# Mutating a minibinder against a DUF1990 domain protein

The surface our binder covers belongs to a DUF1990 domain-containing protein from an Acidobacteriota bacterium. It is largely hydrophobic, built from an N-terminal strand, nearby loops and two helical stretches, one bearing several charges. Structures and effects on binding alike come from computation, not experiment.

Here is the target: MFLLNKPDETFIRRFLEEREGEPFSYPEPGASRAVAPSGYNVDHNRVMLGEGRETFSKAIIALKSWKMFDIQWLKLCWADTPIVVGATIGVLVNHLGFWSLNANRIVYVMEEKGEIERYGFAYGTLLAHAECGEERFSVEYHRADNKVWFEIYAFSKPKHILAKAGYPFSRRLQKRFAKESKKAMVNAVNNGHINGSFNPTPP

And our 84-residue starting binder: NDDPDSPAGRAYFKRLFKLYLGMLTDELKATQARYARASREVRELGDDDSDEYKAKKKARDSAAFKIERLKQEKAVIRIFIAAL

The two are predicted to dock like this:
């Protein structure tokens, strides 16, 4: 939803409370585990966070702390939200003259063992949202080369023809979010958690 | 044509935003009617501690909040239309 003024916490909490029990805006909740359904725009973004199991442990903590949302032009409501199925979160965006506030719900949490160890979760858009979409955030540890990665996998489309008017703008924001989310995770893992001979994250 | 920098693209998006504004207007009218009904039901029940009174008061307050949200969104969509 769009707002002229920055909403206060009471407004945001009421908004999220009213979204509890609201259905997903799309028929394929959880489809981000595999191949995205046809008819969606698909985005796949990866960045290396570093090496080793300590880096992987820091990445899990960063993900669980919502550090991929540590971005100047948006606020996660709330950064202390537990990563559990059914948790509702708000995303508040400053557009320099107006605001948008949208709600999403966690669809699944995943934990995988093997040659590639993974921790991640996905959230999906709720029925009142103008768009249909699901976004998976994950960190992975590759035993073969000792590397740690952050991945964003997303699919989205406009819910109906009238939502198409805002979709090019939403696509631009999604791409900006993916770029800055990757930077935020690199900073969270390396700047605050790694003791070593290197500066944390250069600018 | 969906190029927002072209005259044809701007005209296309302006039409879509006007349609969306109409949908918000219809939902606002429907929500205002729900608010008026719930407000009347709360007054008719009076200062009652019943589950029915609490449910009608919650419905009224929920409609009031939605009216506020719809009015703000309409104002933003009017700004978008004016900018195109």
């Amino acid at each position: 939803m769009f707002l002229l003024n920055k909403p206060d916490e009471t407004f945001i909490r009421r908004f999220l409370e009213e979204r509890e029990g609201e259905p997903f805006s799309y028929p394929e909740p959880g489809a981000s585990r595999a191949v995205a359904p046809s008819g969606y725009n698909v985005d796949h973004n990866r960045v290396m966070l570093g090496e080793g199991r300590e880096t992987f442990s820091k990445a899990i903590i960063a993900l669980k702390s919502w550090k991929m949302f540590d971005i100047q032009w948006l606020k996660l409501c709330w950064a202390d939200t537990p990563i559990v199925v059914g948790a509702t979160i708000g995303v508040l965006v400053n557009h320099l003259g107006f605001w948008s506030l949208n709600a999403n719900r966690i669809v699944y949490v995943m934990e995988e063992k093997g040659e590639i160890e993974r921790y991640g979760f996905a959230y999906g858009t709720l029925l009142a949202h103008a768009e249909c979409g699901e976004e998976r955030f994950s960190v992975e540890y590759h035993r073969a080369d000792n590397k740690v990665w952050f991945e964003i996998y997303a699919f989205s489309k406009p819910k109906h023809i009238l939502a198409k008017a805002g979709y090019p703008f939403s696509r631009r924001l999604q791409k900006r979010f993916a770029k800055e989310s990757k930077k935020a995770m690199v900073n969270a893992v390396n700047n605050g958690h790694i003791n070593g001979s290197f500066n944390p994250t250069p600018p | 044509n969906d190029d927002p920098d072209s005259p044809a693209g701007r005209a296309y998006f302006k039409r879509l935003f006007k349609l969306y504004l109409g949908m918000l207007t219809d939902e606002l009218k429907a929500t205002q009617a729900r608010y008026a009904r719930a407000s009347r039901e709360v007054r008719e029940l009076g200062d009652d501690d019943s589950d029915e009174y609490k449910a009608k008061k919650k419905a009224r307050d929920s409609a009031a909040f939605k009216i506020e949200r719809l009015k703000q969104e309409k104002a933003v969509i009017r700004i978008f239309i004016a900018a195109l």

The binder's first helix lies against target L162, K164, A165 and P168. Its second runs from the target helix bearing F11 to R19 across to target M1 through L4 and F98. Mutations are always in the binder, and we compare each mutant with the running best, initially this design.

## Y20->H

The calculation disfavors Y20->H. In the first helix, tyrosine only grazes target L162, while histidine settles against target I161. Binder L19 and M23 lose target L162, and that rearrangement may cost more than the new contacts return. We keep tyrosine.

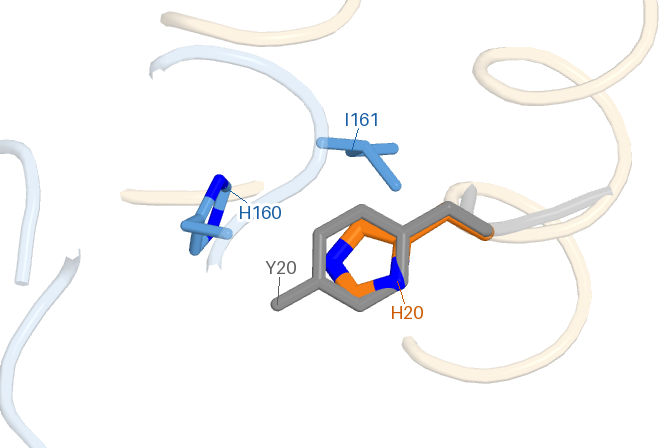
Y20->H near target H160 and I161, with the old binder overlaid on the new pose, the old side chain gray, the new one orange and target residues blue. Each close-up shows one of several predicted models, with close polar atoms joined by dashes; only those that persist from model to model count as bonds in the text.

## F65->R

F65->R is strongly disfavored. This second-helix phenylalanine rests against target F11, R14, F15 and E18; with arginine, no reliable binding arrangement emerges. A positive charge probably suits the aromatic patch poorly, so phenylalanine stays.

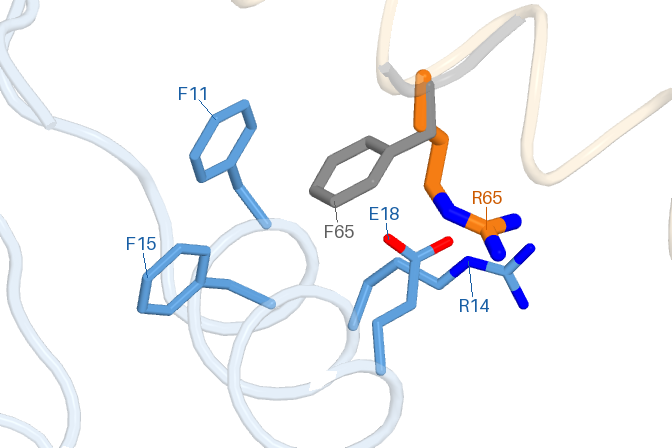
F65->R on the earlier pose, with target F11, R14, F15 and E18.

## V76->F

With V76->F, the calculation has no real preference. Valine, in the second helix, contacts target F2, L3, L4 and F98. Phenylalanine keeps only the two aromatics, and the binder shifts, trading contacts elsewhere. The extra bulk seems tolerated, but we stay with valine.

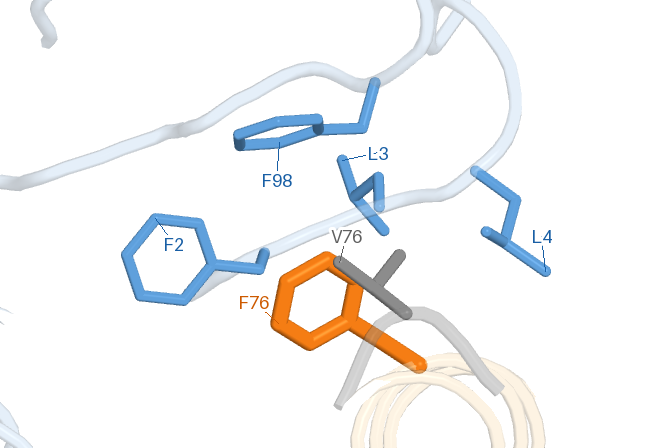
V76->F among target F2, L3, L4 and F98.

## S62->Y

The calculation comes down heavily against S62->Y. Serine just brushes target R14 and E18 from the second helix, and the tyrosine mutant cannot be placed with confidence. There may be no room for a ring, and we leave it behind.

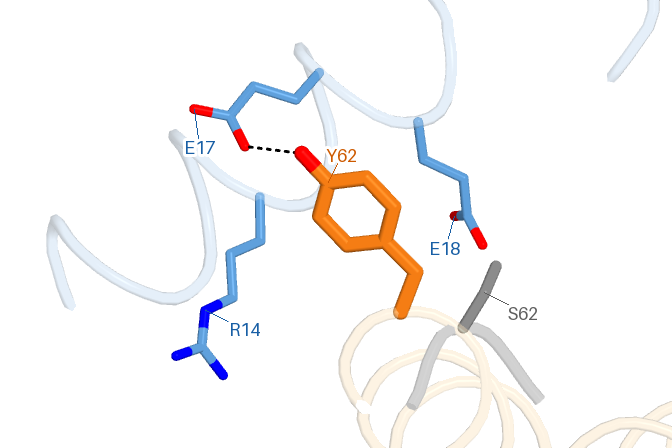
S62->Y beside target R14, E17 and E18.

## R69->K

R69->K is also sharply disfavored. This second-helix arginine lies against target M1 and F11 and forms a salt bridge with target E18, though close to the like charge of target R19. Lysine gives no dependable pose. Perhaps it retains the repulsion without reproducing arginine's contacts. Our starting design stands.

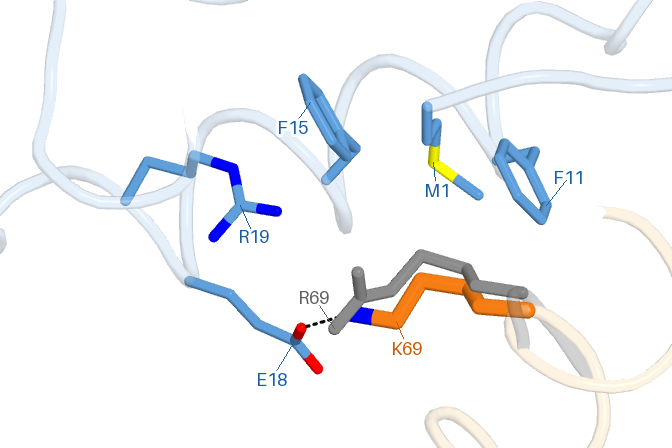
R69->K with target M1, F11, F15, E18 and R19.

## L16->F, E68->P and R69->K

Together, L16->F, E68->P and R69->K are strongly disfavored. Binder L16 normally meets target K164 and A165, while E68 has no steady partner; now the whole placement is uncertain. Proline may disrupt the second helix, but lysine alone was already very costly, so we cannot judge the other two. None is kept.

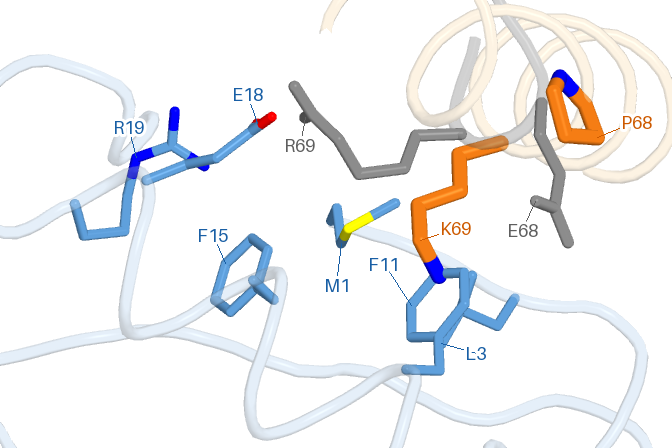
R69->K and E68->P on the earlier pose, near target M1, F11, E18 and R19.

## F65->Y

F65->Y is disfavored by a wide margin. We add only a hydroxyl to the ring beside target F11 and F15, yet no convincing complex forms. Burying that polar group may be expensive, and we retain phenylalanine.

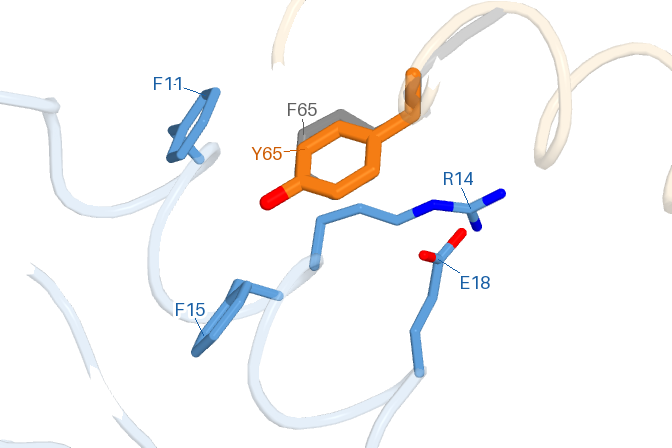
F65->Y on the earlier pose, with target F11, R14, F15 and E18.

## M23->E

The calculation favors M23->E. Methionine in the first helix leans on target L162, whereas glutamate hydrogen-bonds to target H160. Its neighbors adjust too: binder L16 gains target I161, F17 moves from target A165 to L162, and Y20 reaches target H160. The benefit could come from the bond or the repacking. This becomes the running best.

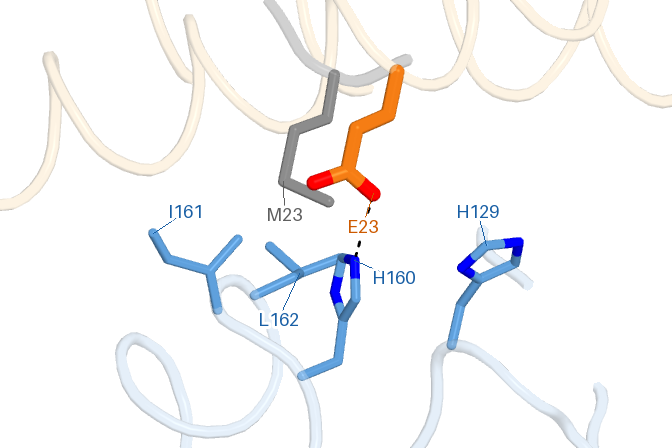
M23->E near target H129, H160, I161 and L162.

## L16->P, Y20->L and I79->F

The combination of L16->P, Y20->L and I79->F is disfavored. Proline keeps target A165 but loses I161, and leucine gives up tyrosine's contacts with target H160 and L162. Phenylalanine meets target L4, as isoleucine did. Thinner packing along the first helix is a plausible cause, though no mutation is isolated. We drop all three.

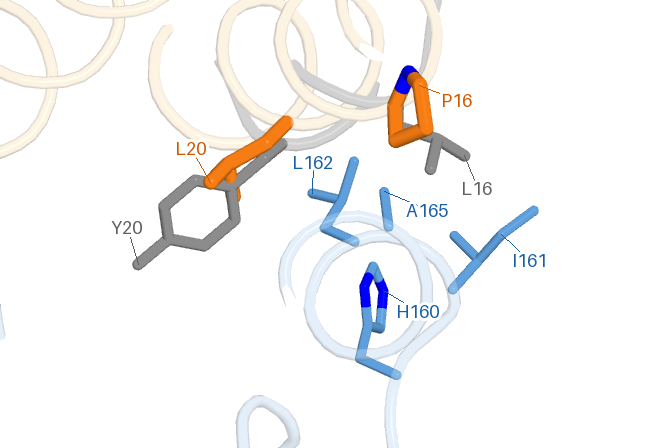
L16->P and Y20->L facing target H160, I161, L162 and A165.

## R69->E

R69->E is favored by the calculation. Arginine bridges to target E18 but sits near target R19. Glutamate pairs with R19 instead, keeping target M1 while releasing F11 and F15. Binder S62 now hydrogen-bonds to target E18, and D61 makes a backbone hydrogen bond with target R14, although K66 approaches R19's like charge.

Recall that lysine preserved the positive charge and fared far worse. Turning repulsion into attraction plausibly explains the gain, and we carry glutamate forward.

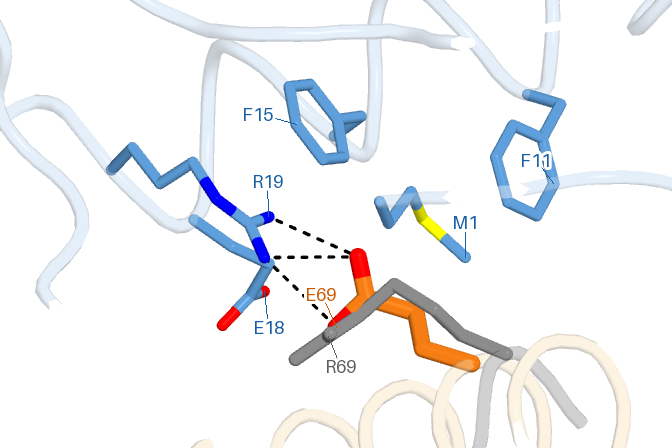
R69->E with target M1, F11, F15, E18 and R19.

## F13->R, E68->L and I79->M

As a set, F13->R, E68->L and I79->M are favored. Arginine in the first helix maintains phenylalanine's contact with target A165 and adds a hydrogen bond to its backbone. Leucine finds no lasting partner, where glutamate skimmed target F11. Flexible methionine extends isoleucine's contact with target L4 to include F98. We cannot divide the credit, and all three enter the running best.

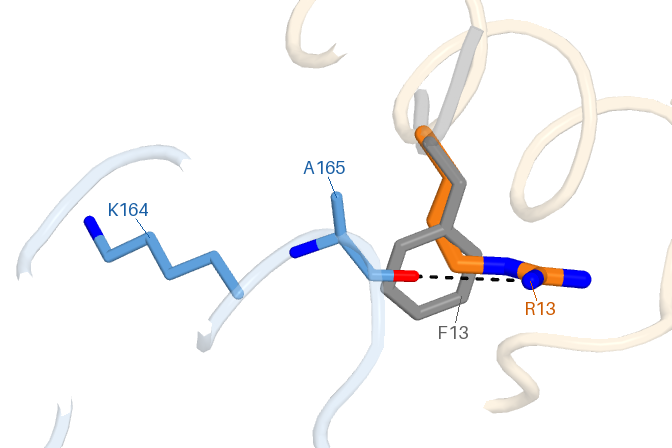
F13->R beside target K164 and A165.

## E23->A, D61->G and F65->W

The calculation disfavors E23->A, D61->G and F65->W together. Binder E23 by now only grazes target I161, and alanine has no steady contact. Glycine preserves the backbone bond with target R14, and tryptophan touches the same residues as phenylalanine. These contacts leave the loss unexplained, though glycine may loosen the helix. The running best is unchanged.

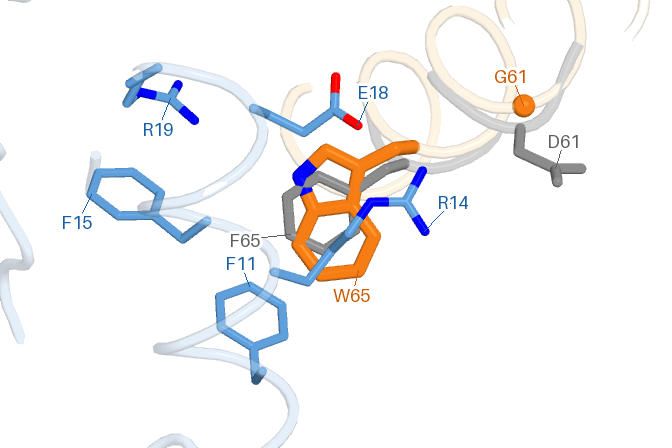
F65->W and D61->G with target F11, R14, F15, E18 and R19.

## P4->V

P4->V is neither favored nor disfavored. Either residue in this binder loop rests on target P168. Binder R13 loses its hydrogen bond to target A165 at no evident cost, suggesting that bond is dispensable. Proline remains.

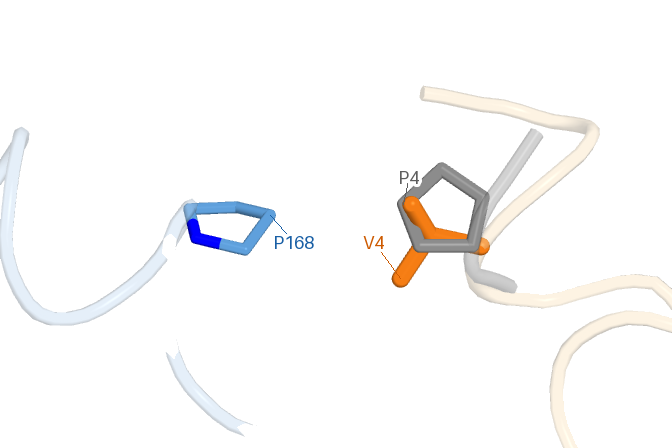
P4->V next to target P168.

## E73->Q

E73->Q is disfavored. From the second helix, glutamate lies against target M1 and F2 and hydrogen-bonds to the F2 backbone. Glutamine holds only M1. The carboxylate is probably the better acceptor for this strand, so we keep it.

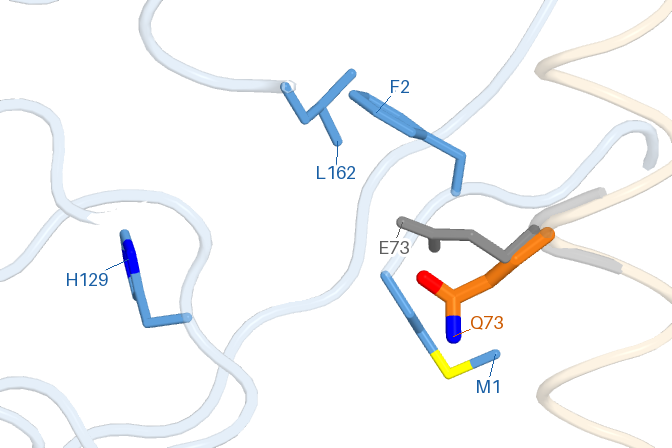
E73->Q near target M1, F2, H129 and L162.

## E23->Y, E69->Q and Q72->F

The calculation strongly disfavors the trio E23->Y, E69->Q and Q72->F, finding no trustworthy pose. Neutral glutamine cannot preserve the salt bridge to target R19. Meanwhile, rings replace side chains that lightly touch target I161 and the N-terminal residues, risking crowding. Any of these could contribute, and we adopt none.

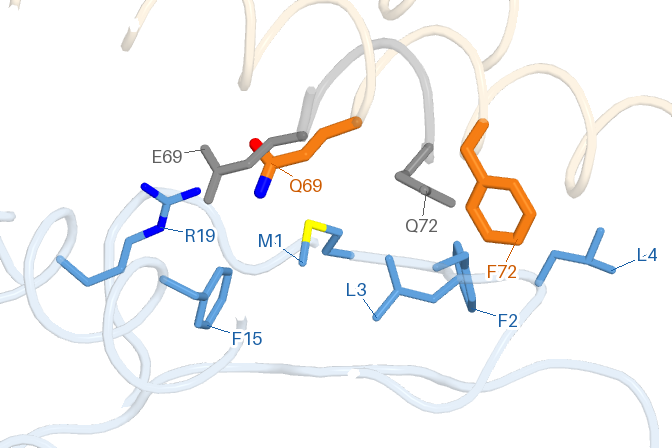
E69->Q and Q72->F with target M1, F2, L3, L4, F15 and R19.

## D61->N

D61->N leaves the calculation essentially indifferent. Both second-helix residues make the backbone hydrogen bond with target R14, which suggests the charge matters little. We retain aspartate.

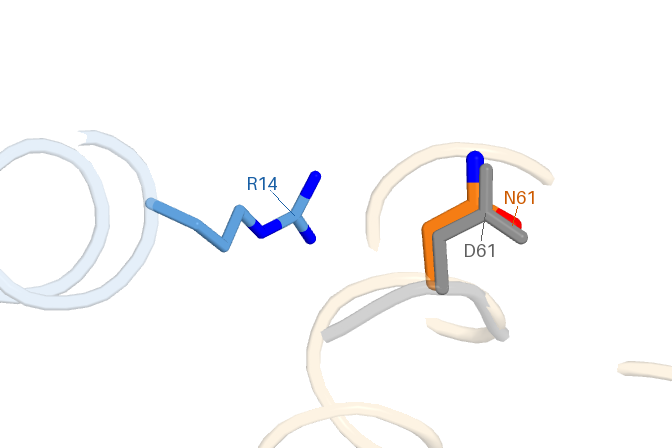
D61->N beside target R14.

## What this target wants

Our best design overall carries F13->R, M23->E, E68->L, R69->E and I79->M. The calculation favors it greatly over the start, and its interface is confidently predicted.

Here is its sequence: NDDPDSPAGRAYRKRLFKLYLGELTDELKATQARYARASREVRELGDDDSDEYKAKKKARDSAAFKILELKQEKAVIRMFIAAL

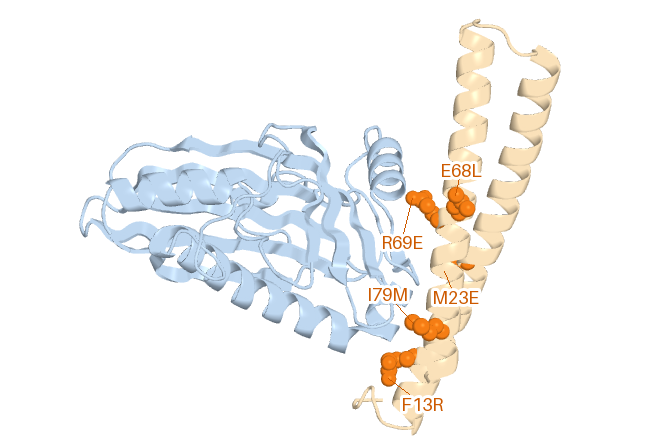
The final complex, with the target pale blue, the binder pale orange and side chains that differ from the start as orange spheres.

The predictions favor hydrophobic packing flanked by well-placed acids. On the binder's second helix, F65 covers target F11 and F15, while V76, I77, M79 and F80 together cover target F2, L3, L4 and F98. Glutamate is preferred at binder 69, opposite target R19, and at 73, against the target F2 backbone.

On the first helix, binder L16, F17 and Y20 supply nonpolar surface for target I161, L162 and A165, with R13 alongside. Glutamate is favored over methionine at binder 23, although its hydrogen bond does not persist.

In the binder, the predictions argue against arginine or tyrosine at 65, a bulky ring at 62, lysine at 69, histidine at 20 and glutamine at 73. Even a chemically modest substitution can be costly on this surface.